A binder at this site on the CENP-V/GFA domain-containing protein faced a chemically mixed surface. Leucine and alanine side chains lay among arginines, a glutamate and an asparagine, so a nanobody had to cover greasy patches without stranding polar groups away from water. Every outcome below was predicted from a computed model of the two proteins together, and neither structures nor binding were measured.

Target sequence: MSLDNRPVFAGGCQCGAVRFRIEGALGHASICHCRMCQKAFGAFYAPLVNVGSAELAWTRREPNRFRSSNAALRGFCAECGTPLTYESLDGVSLAIGAFDDPSTIAPTIQFSAEGKLPYVDRLHDLPARTTDEEMVGNPELADIRSLQHPDHDTDAEGSRP

Starting nanobody: EVQLLESGGGLVQPGGSLRLSCAASGRTDKILALAWFRQAPGKERELVSEIFFNRVINYADSVKGRFTISRDNSKNTLYLQMNSLKPEDTAVYYCNAERLGRGDNELYWGQGTLVTVSS

Predicted complex (target, then binder):
Amino acid sequence: MSLDNRPVFAGGCQCGAVRFRIEGALGHASICHCRMCQKAFGAFYAPLVNVGSAELAWTRREPNRFRSSNAALRGFCAECGTPLTYESLDGVSLAIGAFDDPSTIAPTIQFSAEGKLPYVDRLHDLPARTTDEEMVGNPELADIRSLQHPDHDTDAEGSRP
Amino acid sequence: EVQLLESGGGLVQPGGSLRLSCAASGRTDKILALAWFRQAPGKERELVSEIFFNRVINYADSVKGRFTISRDNSKNTLYLQMNSLKPEDTAVYYCNAERLGRGDNELYWGQGTLVTVSS
Repeated sequence: MSLDNRPVFAGGCQCGAVRFRIEGALGHASICHCRMCQKAFGAFYAPLVNVGSAELAWTRREPNRFRSSNAALRGFCAECGTPLTYESLDGVSLAIGAFDDPSTIAPTIQFSAEGKLPYVDRLHDLPARTTDEEMVGNPELADIRSLQHPDHDTDAEGSRP
Repeated sequence: EVQLLESGGGLVQPGGSLRLSCAASGRTDKILALAWFRQAPGKERELVSEIFFNRVINYADSVKGRFTISRDNSKNTLYLQMNSLKPEDTAVYYCNAERLGRGDNELYWGQGTLVTVSS
């Protein structure tokens, strides 16, 4: 696939200070259960997709990085805290939730399965409510306004729709 | 094993410039970071600047805006462009390579090159 015809993806942090563009086919997507991933994402696990041979460009500010281990750096947005990358000699992986359309990037493998929290396999069994259902008893939820960057590129860094 | 050979040190007046070079040879696969450190007389060795495998660069606060680190992968050479030099920049400058190891990474050092900034 030539550069002009390759798939294109975009995404960034919640506040929009860090954004990226990817041209080319992504590598595999995964879930990692190791403690470092749980801590870095503040979550049960980390959903990541490898950039592979695709071209990654930072279209606004680059993420800040910290040393996560002897082998890896992790990128994050210094303004809003969004975890964004895992970077090693083997390549770069991006947080799936940072993509403008993460629904197209489904994980196909799990790593560090021995670190999986015991309740993760039963999350689908939890009682669930939609926001509309919650508003029956909590009408003030309708007054909340998101401050996130929109799920598409905008004209300039820091712009909000 | 990684061998590192620095060059480019010398005597320079305040406000002047120097460019340091560090040629790397040997086992240069799996290098996580290349760096410049310096040690002034009577002081601890300190990080000046580093460049990682993903081209992320860090600078010590004392040199930001005056020093520029770069590398030429085709020549396995690390550079430090030092501008607007001050007497407090006087030190022996060391090239450092950090190579991925099992658990603990391997650190390699050059022999150092002296930079003297004085009138």

Residues are numbered sequentially along each chain, not by an antibody scheme. The target offered Arg65, Arg67, Leu73, Glu87 and Ser88 on strands, and Asn70, Ala71 and Leu89 on loops. The starting nanobody, which used all three of its binding loops (CDRs), was the first working design.

## Candidate 1: positions 31 and 100

The binder mutations were Ile31→Arg/Leu100→Met. Ile31 in CDR1 had grazed the target's Leu89, while Leu100 in CDR3 had rested against Ala71 and Leu89.

This variant was predicted to be a far weaker binder than the working design and was dropped. It could not be placed reliably on the target. A charge beside Leu89, or a more flexible chain over Ala71, may have been responsible.

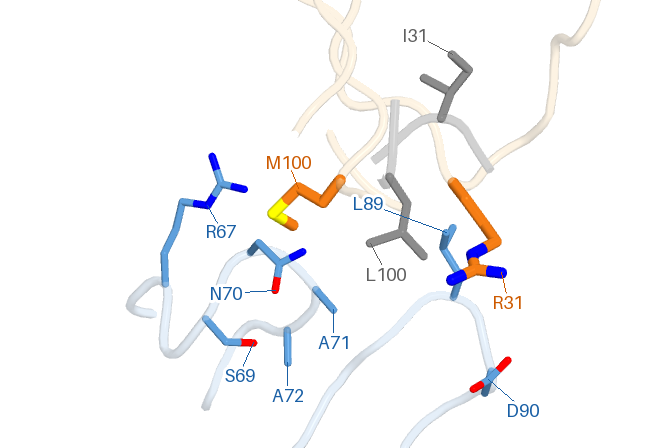
Ile31→Arg/Leu100→Met is overlaid on the earlier pose near Ala71 and Leu89, with old side chains gray, new ones orange and target residues blue. Only one of the repeated predictions is pictured each time, with dashes for its possible hydrogen bonds; the text counts only contacts that most of the models share.

## Candidate 2: positions 52 and 53

Phe52→Gln/Phe53→Asn put amides in place of two CDR2 rings. Phe52 had lain against the target's Arg67 and Leu73, and Phe53 against Glu87, Ser88 and Leu89.

The variant was discarded, with much worse predicted binding. No dependable complex emerged, plausibly because polar amides made poor covers for the target's leucines.

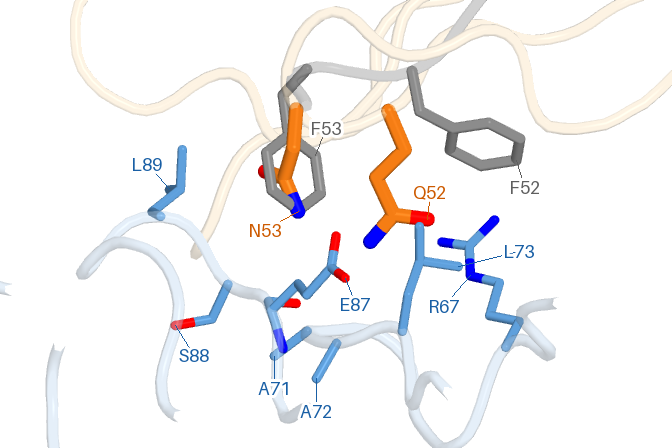
Phe52→Gln/Phe53→Asn is shown with the target's Arg67, Leu73, Glu87 and Leu89.

## Candidate 3: positions 52 and 53

Phe52→Leu/Phe53→Leu replaced the same rings, which had spanned the target's Arg67, Leu73 and Glu87 to Leu89, with smaller branched side chains.

The pair improved predicted binding and became the working design. Leu52 kept Leu73 but gave up Arg67, while Leu53 retained the old ring's partners and added Leu73. The binder's Val56 also reached Leu73, and its Arg55 formed a salt bridge to Glu87 as Asn54 lost its hydrogen bond there. Smaller hydrophobes probably let the loop settle around Leu73.

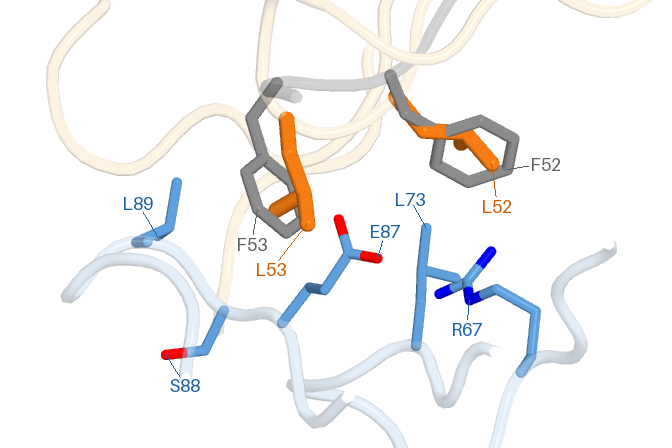
Phe52→Leu/Phe53→Leu is shown with the target's Arg67, Leu73, Glu87, Ser88 and Leu89.

## Candidate 4: positions 32 and 105

Next came Leu32→Ile/Asn105→Asp. The binder's Leu32 had touched Ala71 and Leu89, and its Asn105 had hydrogen-bonded to the target's Asn70, including its backbone.

The variant ranked far below the working design in predicted binding, and its placement was uncertain. Aspartate lacks the amide that lets asparagine donate hydrogen bonds, although isoleucine's different branching could also have hurt.

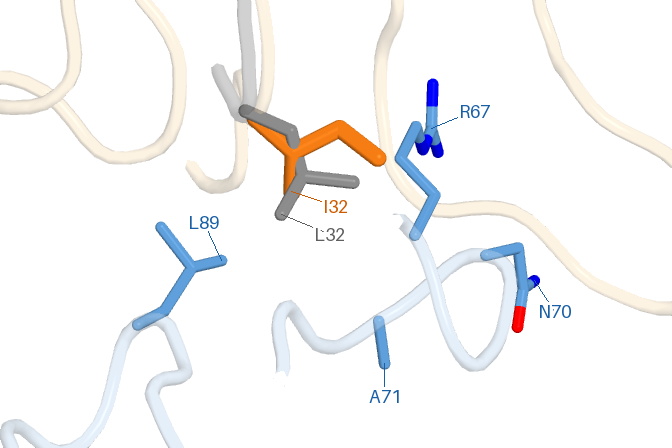
Leu32→Ile is shown near the target's Asn70, Ala71 and Leu89.

## Candidate 5: positions 54 and 102

Asn54→Gly/Arg102→Ser altered CDR2 and CDR3 residues that had no persistent contact with the target.

This sequence was predicted to bind more tightly and became the working design. Neither new residue engaged the target, and the binder's Arg55 now sat near the like-charged Arg65, so contacts did not explain the gain. Glycine may have eased a turn in the loop.

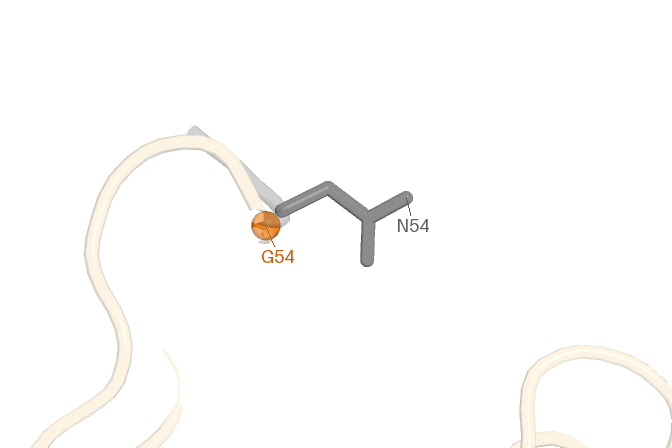
Asn54→Gly is shown, with no target residue close enough to draw.

## Candidate 6: positions 56 and 100

Val56→Gln/Leu100→Asn made two hydrophobic binder residues polar. Val56 had leaned on Arg65 and Leu73, and Leu100 on Ala71 and Leu89.

The variant was a much weaker binder in the model and was set aside. Gln56 gained a hydrogen bond to the Arg65 backbone but left Leu73, and Asn100 kept only Leu89. The binder's Leu32 also lost Ala71, and its Gly103 lost a backbone hydrogen bond to Asn70. The new bond apparently could not repay these losses.

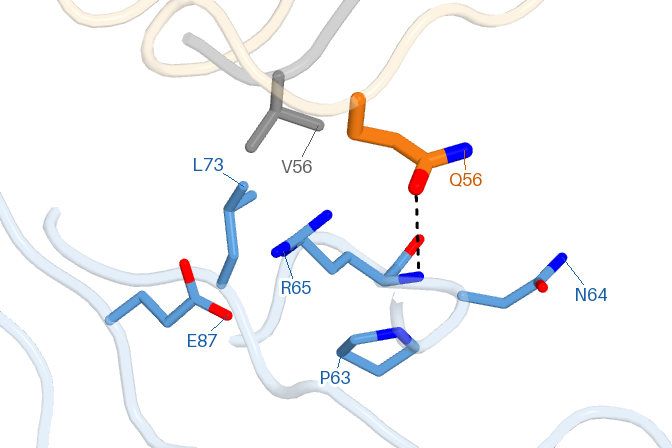
Val56→Gln is shown with the target's Arg65, Leu73 and Glu87.

## Candidate 7: positions 55 and 103

In Arg55→Lys/Gly103→Ser, the binder's Arg55 had paired with Glu87 while lying near Arg65, and Gly103 had bonded to Asn70 through its backbone.

The variant was dropped for worse predicted binding. Lys55 preserved the salt bridge without crowding Arg65, but Ser103 only brushed Asn70. The missing backbone bond was a possible cause, though the two mutations were not separated.

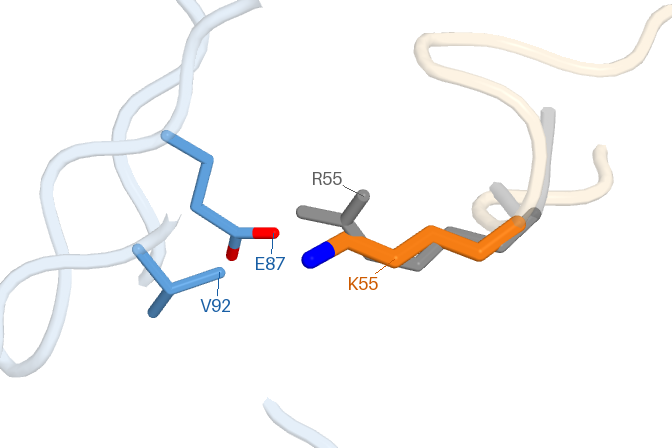
Arg55→Lys is shown with the target's Glu87 and Val92.

## Candidate 8: positions 52 and 53

Leu52→Ile/Leu53→Pro changed the binder's two leucines on Leu73, the second of which had also met Glu87, Ser88 and Leu89.

These mutations made predicted binding far worse and were not kept. The model found no convincing arrangement. Both replacements were nonpolar, which suggested that shape mattered too: proline restricts the backbone, and isoleucine branches closer to it.

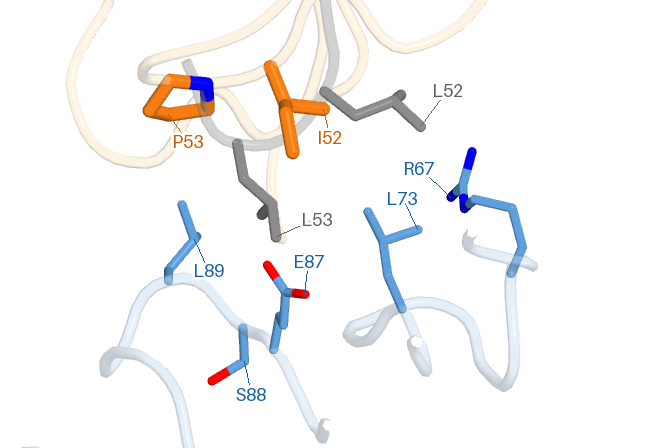
Leu52→Ile/Leu53→Pro is overlaid on the earlier pose near the target's Leu73, Glu87 and Leu89.

## Candidate 9: positions 53 and 55

Leu53→Phe/Arg55→Thr restored one ring and shortened a neighbor. The binder's Leu53 had covered Leu73 and Glu87 to Leu89, and Arg55 had supplied the salt bridge to Glu87.

The variant ranked below the working design as a predicted binder. Phe53 reached Ala71 and Ala72 but left Glu87, which Thr55 scarcely touched. The binder's Gly101 gained a backbone bond to Asn70, while Leu32 lost Ala71. Leaving Glu87 poorly partnered may have been the main cost.

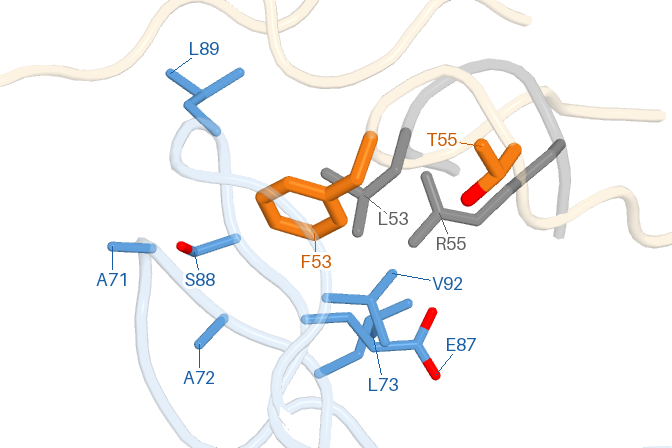
Leu53→Phe/Arg55→Thr is shown with the target's Ala71, Leu73, Glu87 and Leu89.

## Candidate 10: positions 55 and 105

Arg55→Glu/Asn105→Gly changed the binder's salt-bridge partner for Glu87 and its hydrogen-bonding side chain at Asn70.

The sequence was predicted to bind far more loosely and was abandoned, with no trustworthy binding geometry. Glu55 would likely repel Glu87, and glycine had no side chain to offer Asn70.

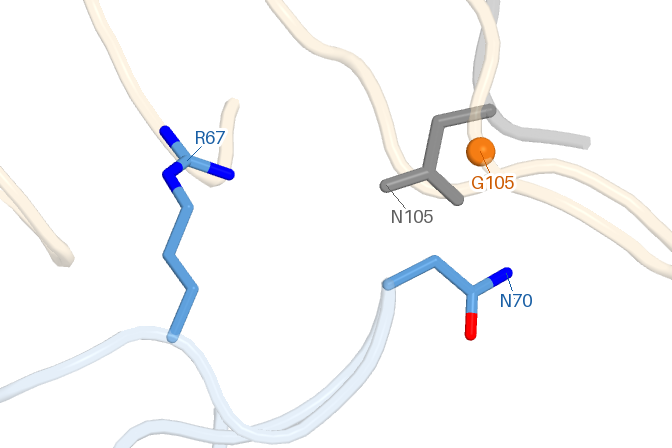
Asn105→Gly is shown with the target's Arg67 and Asn70.

## Candidate 11: positions 30 and 31

Lys30→Trp/Ile31→Asp replaced two CDR1 residues that had only skimmed the target's Leu89.

This variant was expected to be a far weaker binder and was dropped. The new residues still just skimmed Leu89, so contacts left the loss unexplained. A change in the loop's own shape was one possibility.

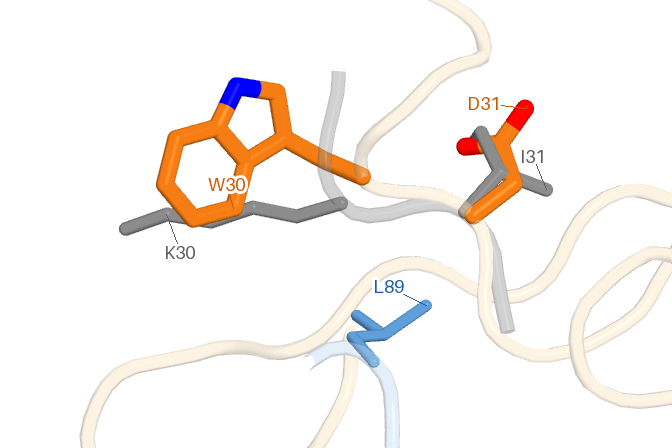
Lys30→Trp/Ile31→Asp is shown beside the target's Leu89.

## Candidate 12: positions 100 and 103

Leu100→Ile/Gly103→Pro altered CDR3, where Leu100 had covered Ala71 and Leu89 and Gly103 had bonded to Asn70.

The variant brought no real gain or loss in predicted binding, so the working design stood. Ile100 kept both partners, while Pro103 disengaged. The binder's Gly101 now bonded to Asn70, its Glu50 formed a salt bridge with Arg67, and its Arg55 no longer crowded Arg65. These changes may have offset the lost bond.

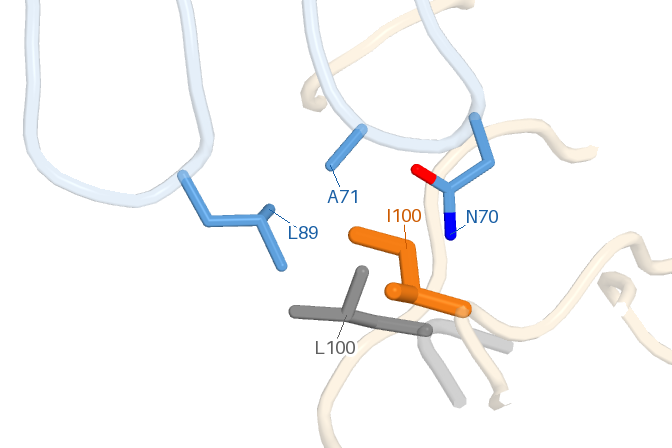
Leu100→Ile is shown with the target's Asn70, Ala71 and Leu89.

## Candidate 13: positions 53 and 55

Leu53→Arg/Arg55→Lys changed the binder's leucine between Leu73 and Leu89 and its arginine facing Glu87.

The pair made predicted binding much worse and was discarded. No reliable complex was found. Lys55 had kept the salt bridge in candidate 7, so suspicion fell more on forcing a charged Arg53 between the target's leucines.

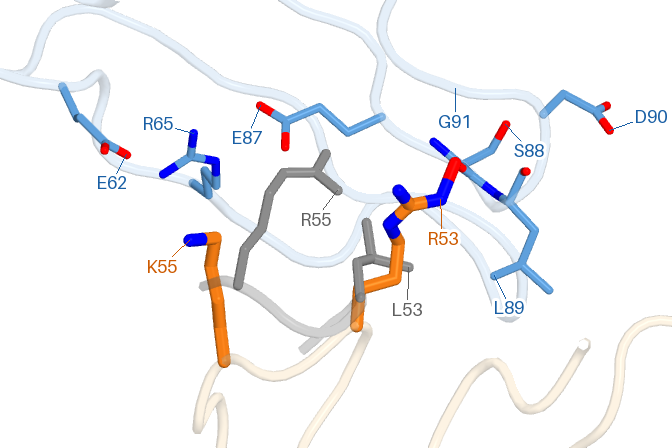
Leu53→Arg/Arg55→Lys is shown with the target's Arg65, Glu87 and Leu89.

## Candidate 14: positions 55 and 100

With Arg55→Tyr/Leu100→Ile, the binder gave up an arginine that had paired with Glu87 near Arg65 and a leucine that had rested on Ala71 and Leu89.

The variant ranked above the working design in predicted binding and replaced it. Tyr55 both hydrogen-bonded to Glu87 and lay against it, Ile100 kept the same partners, and the binder's Gly101 added a backbone bond to Asn70. Tyrosine plausibly satisfied Glu87 without bringing positive charge near Arg65, although neither mutation was tested alone.

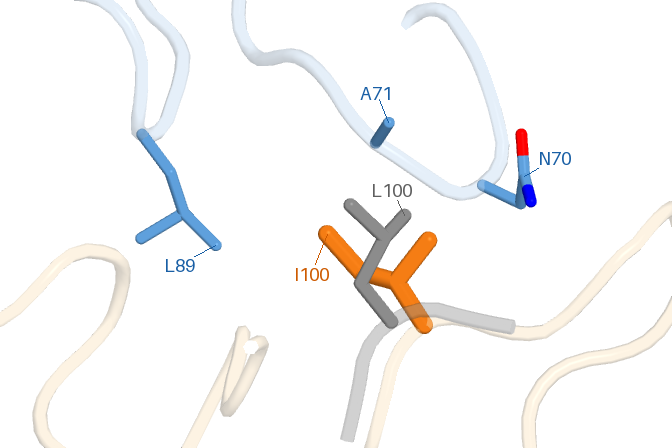
Leu100→Ile is shown beside the target's Asn70, Ala71 and Leu89.

## Candidate 15: positions 53 and 105

Leu53→Gln/Asn105→Gln replaced the binder's leucine across Leu73 and Glu87 to Leu89, and lengthened its amide at Asn70.

The sequence was predicted to bind much more loosely and was not kept. It had no credible placement. Gln53 may have been too polar, and Gln105 too long to reproduce the hydrogen bonds.

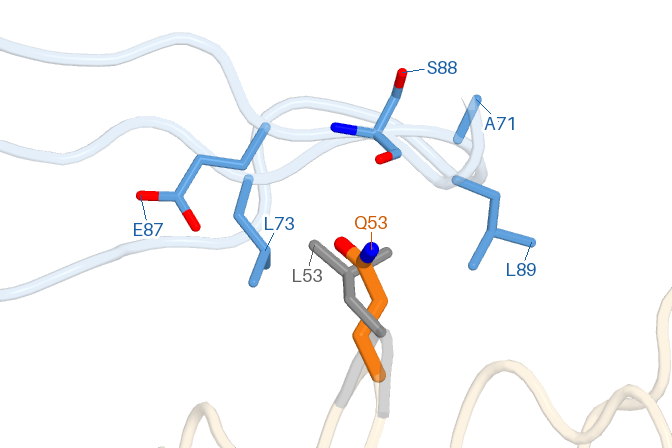
Leu53→Gln is shown with the target's Leu73, Glu87, Ser88 and Leu89.

## What the predictions favored

Candidate 14 was the best design, carrying Phe52→Leu/Phe53→Leu/Asn54→Gly/Arg55→Tyr/Leu100→Ile/Arg102→Ser. Its predicted binding was far better than the starting nanobody's, though its modeled interface was only moderately certain.

Final nanobody: EVQLLESGGGLVQPGGSLRLSCAASGRTDKILALAWFRQAPGKERELVSEILLGYVINYADSVKGRFTISRDNSKNTLYLQMNSLKPEDTAVYYCNAERIGSGDNELYWGQGTLVTVSS

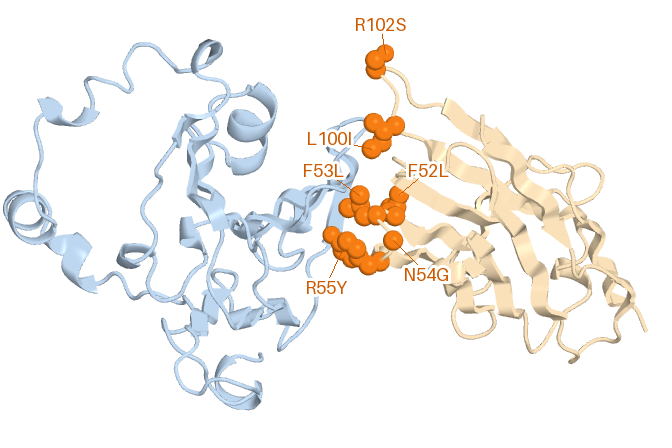
The final complex shows the target in pale blue and the binder in pale orange, with side chains that differ from the start as orange spheres.

The predictions favored compact hydrophobes over the target's nonpolar patches: the binder's Leu52, Leu53 and Val56 around Leu73, leucine or isoleucine at 100 over Ala71 and Leu89, and Leu32 beside Ala71. The polar groups called for matched partners, with Tyr55 at the target's Glu87, Glu98 at Arg67, and Asn105 and the backbones of Gly101 and Gly103 at Asn70. Glu98 was never varied, and the small Gly54 and Ser102 were favored as a pair without steady contacts.

Because mutations came in pairs, the warnings remained inferences. The predictions disfavored polar or charged side chains at binder positions 52, 53, 56 and 100, proline at 53, charge at 31, an acid at 55 facing Glu87, and replacement of Asn105.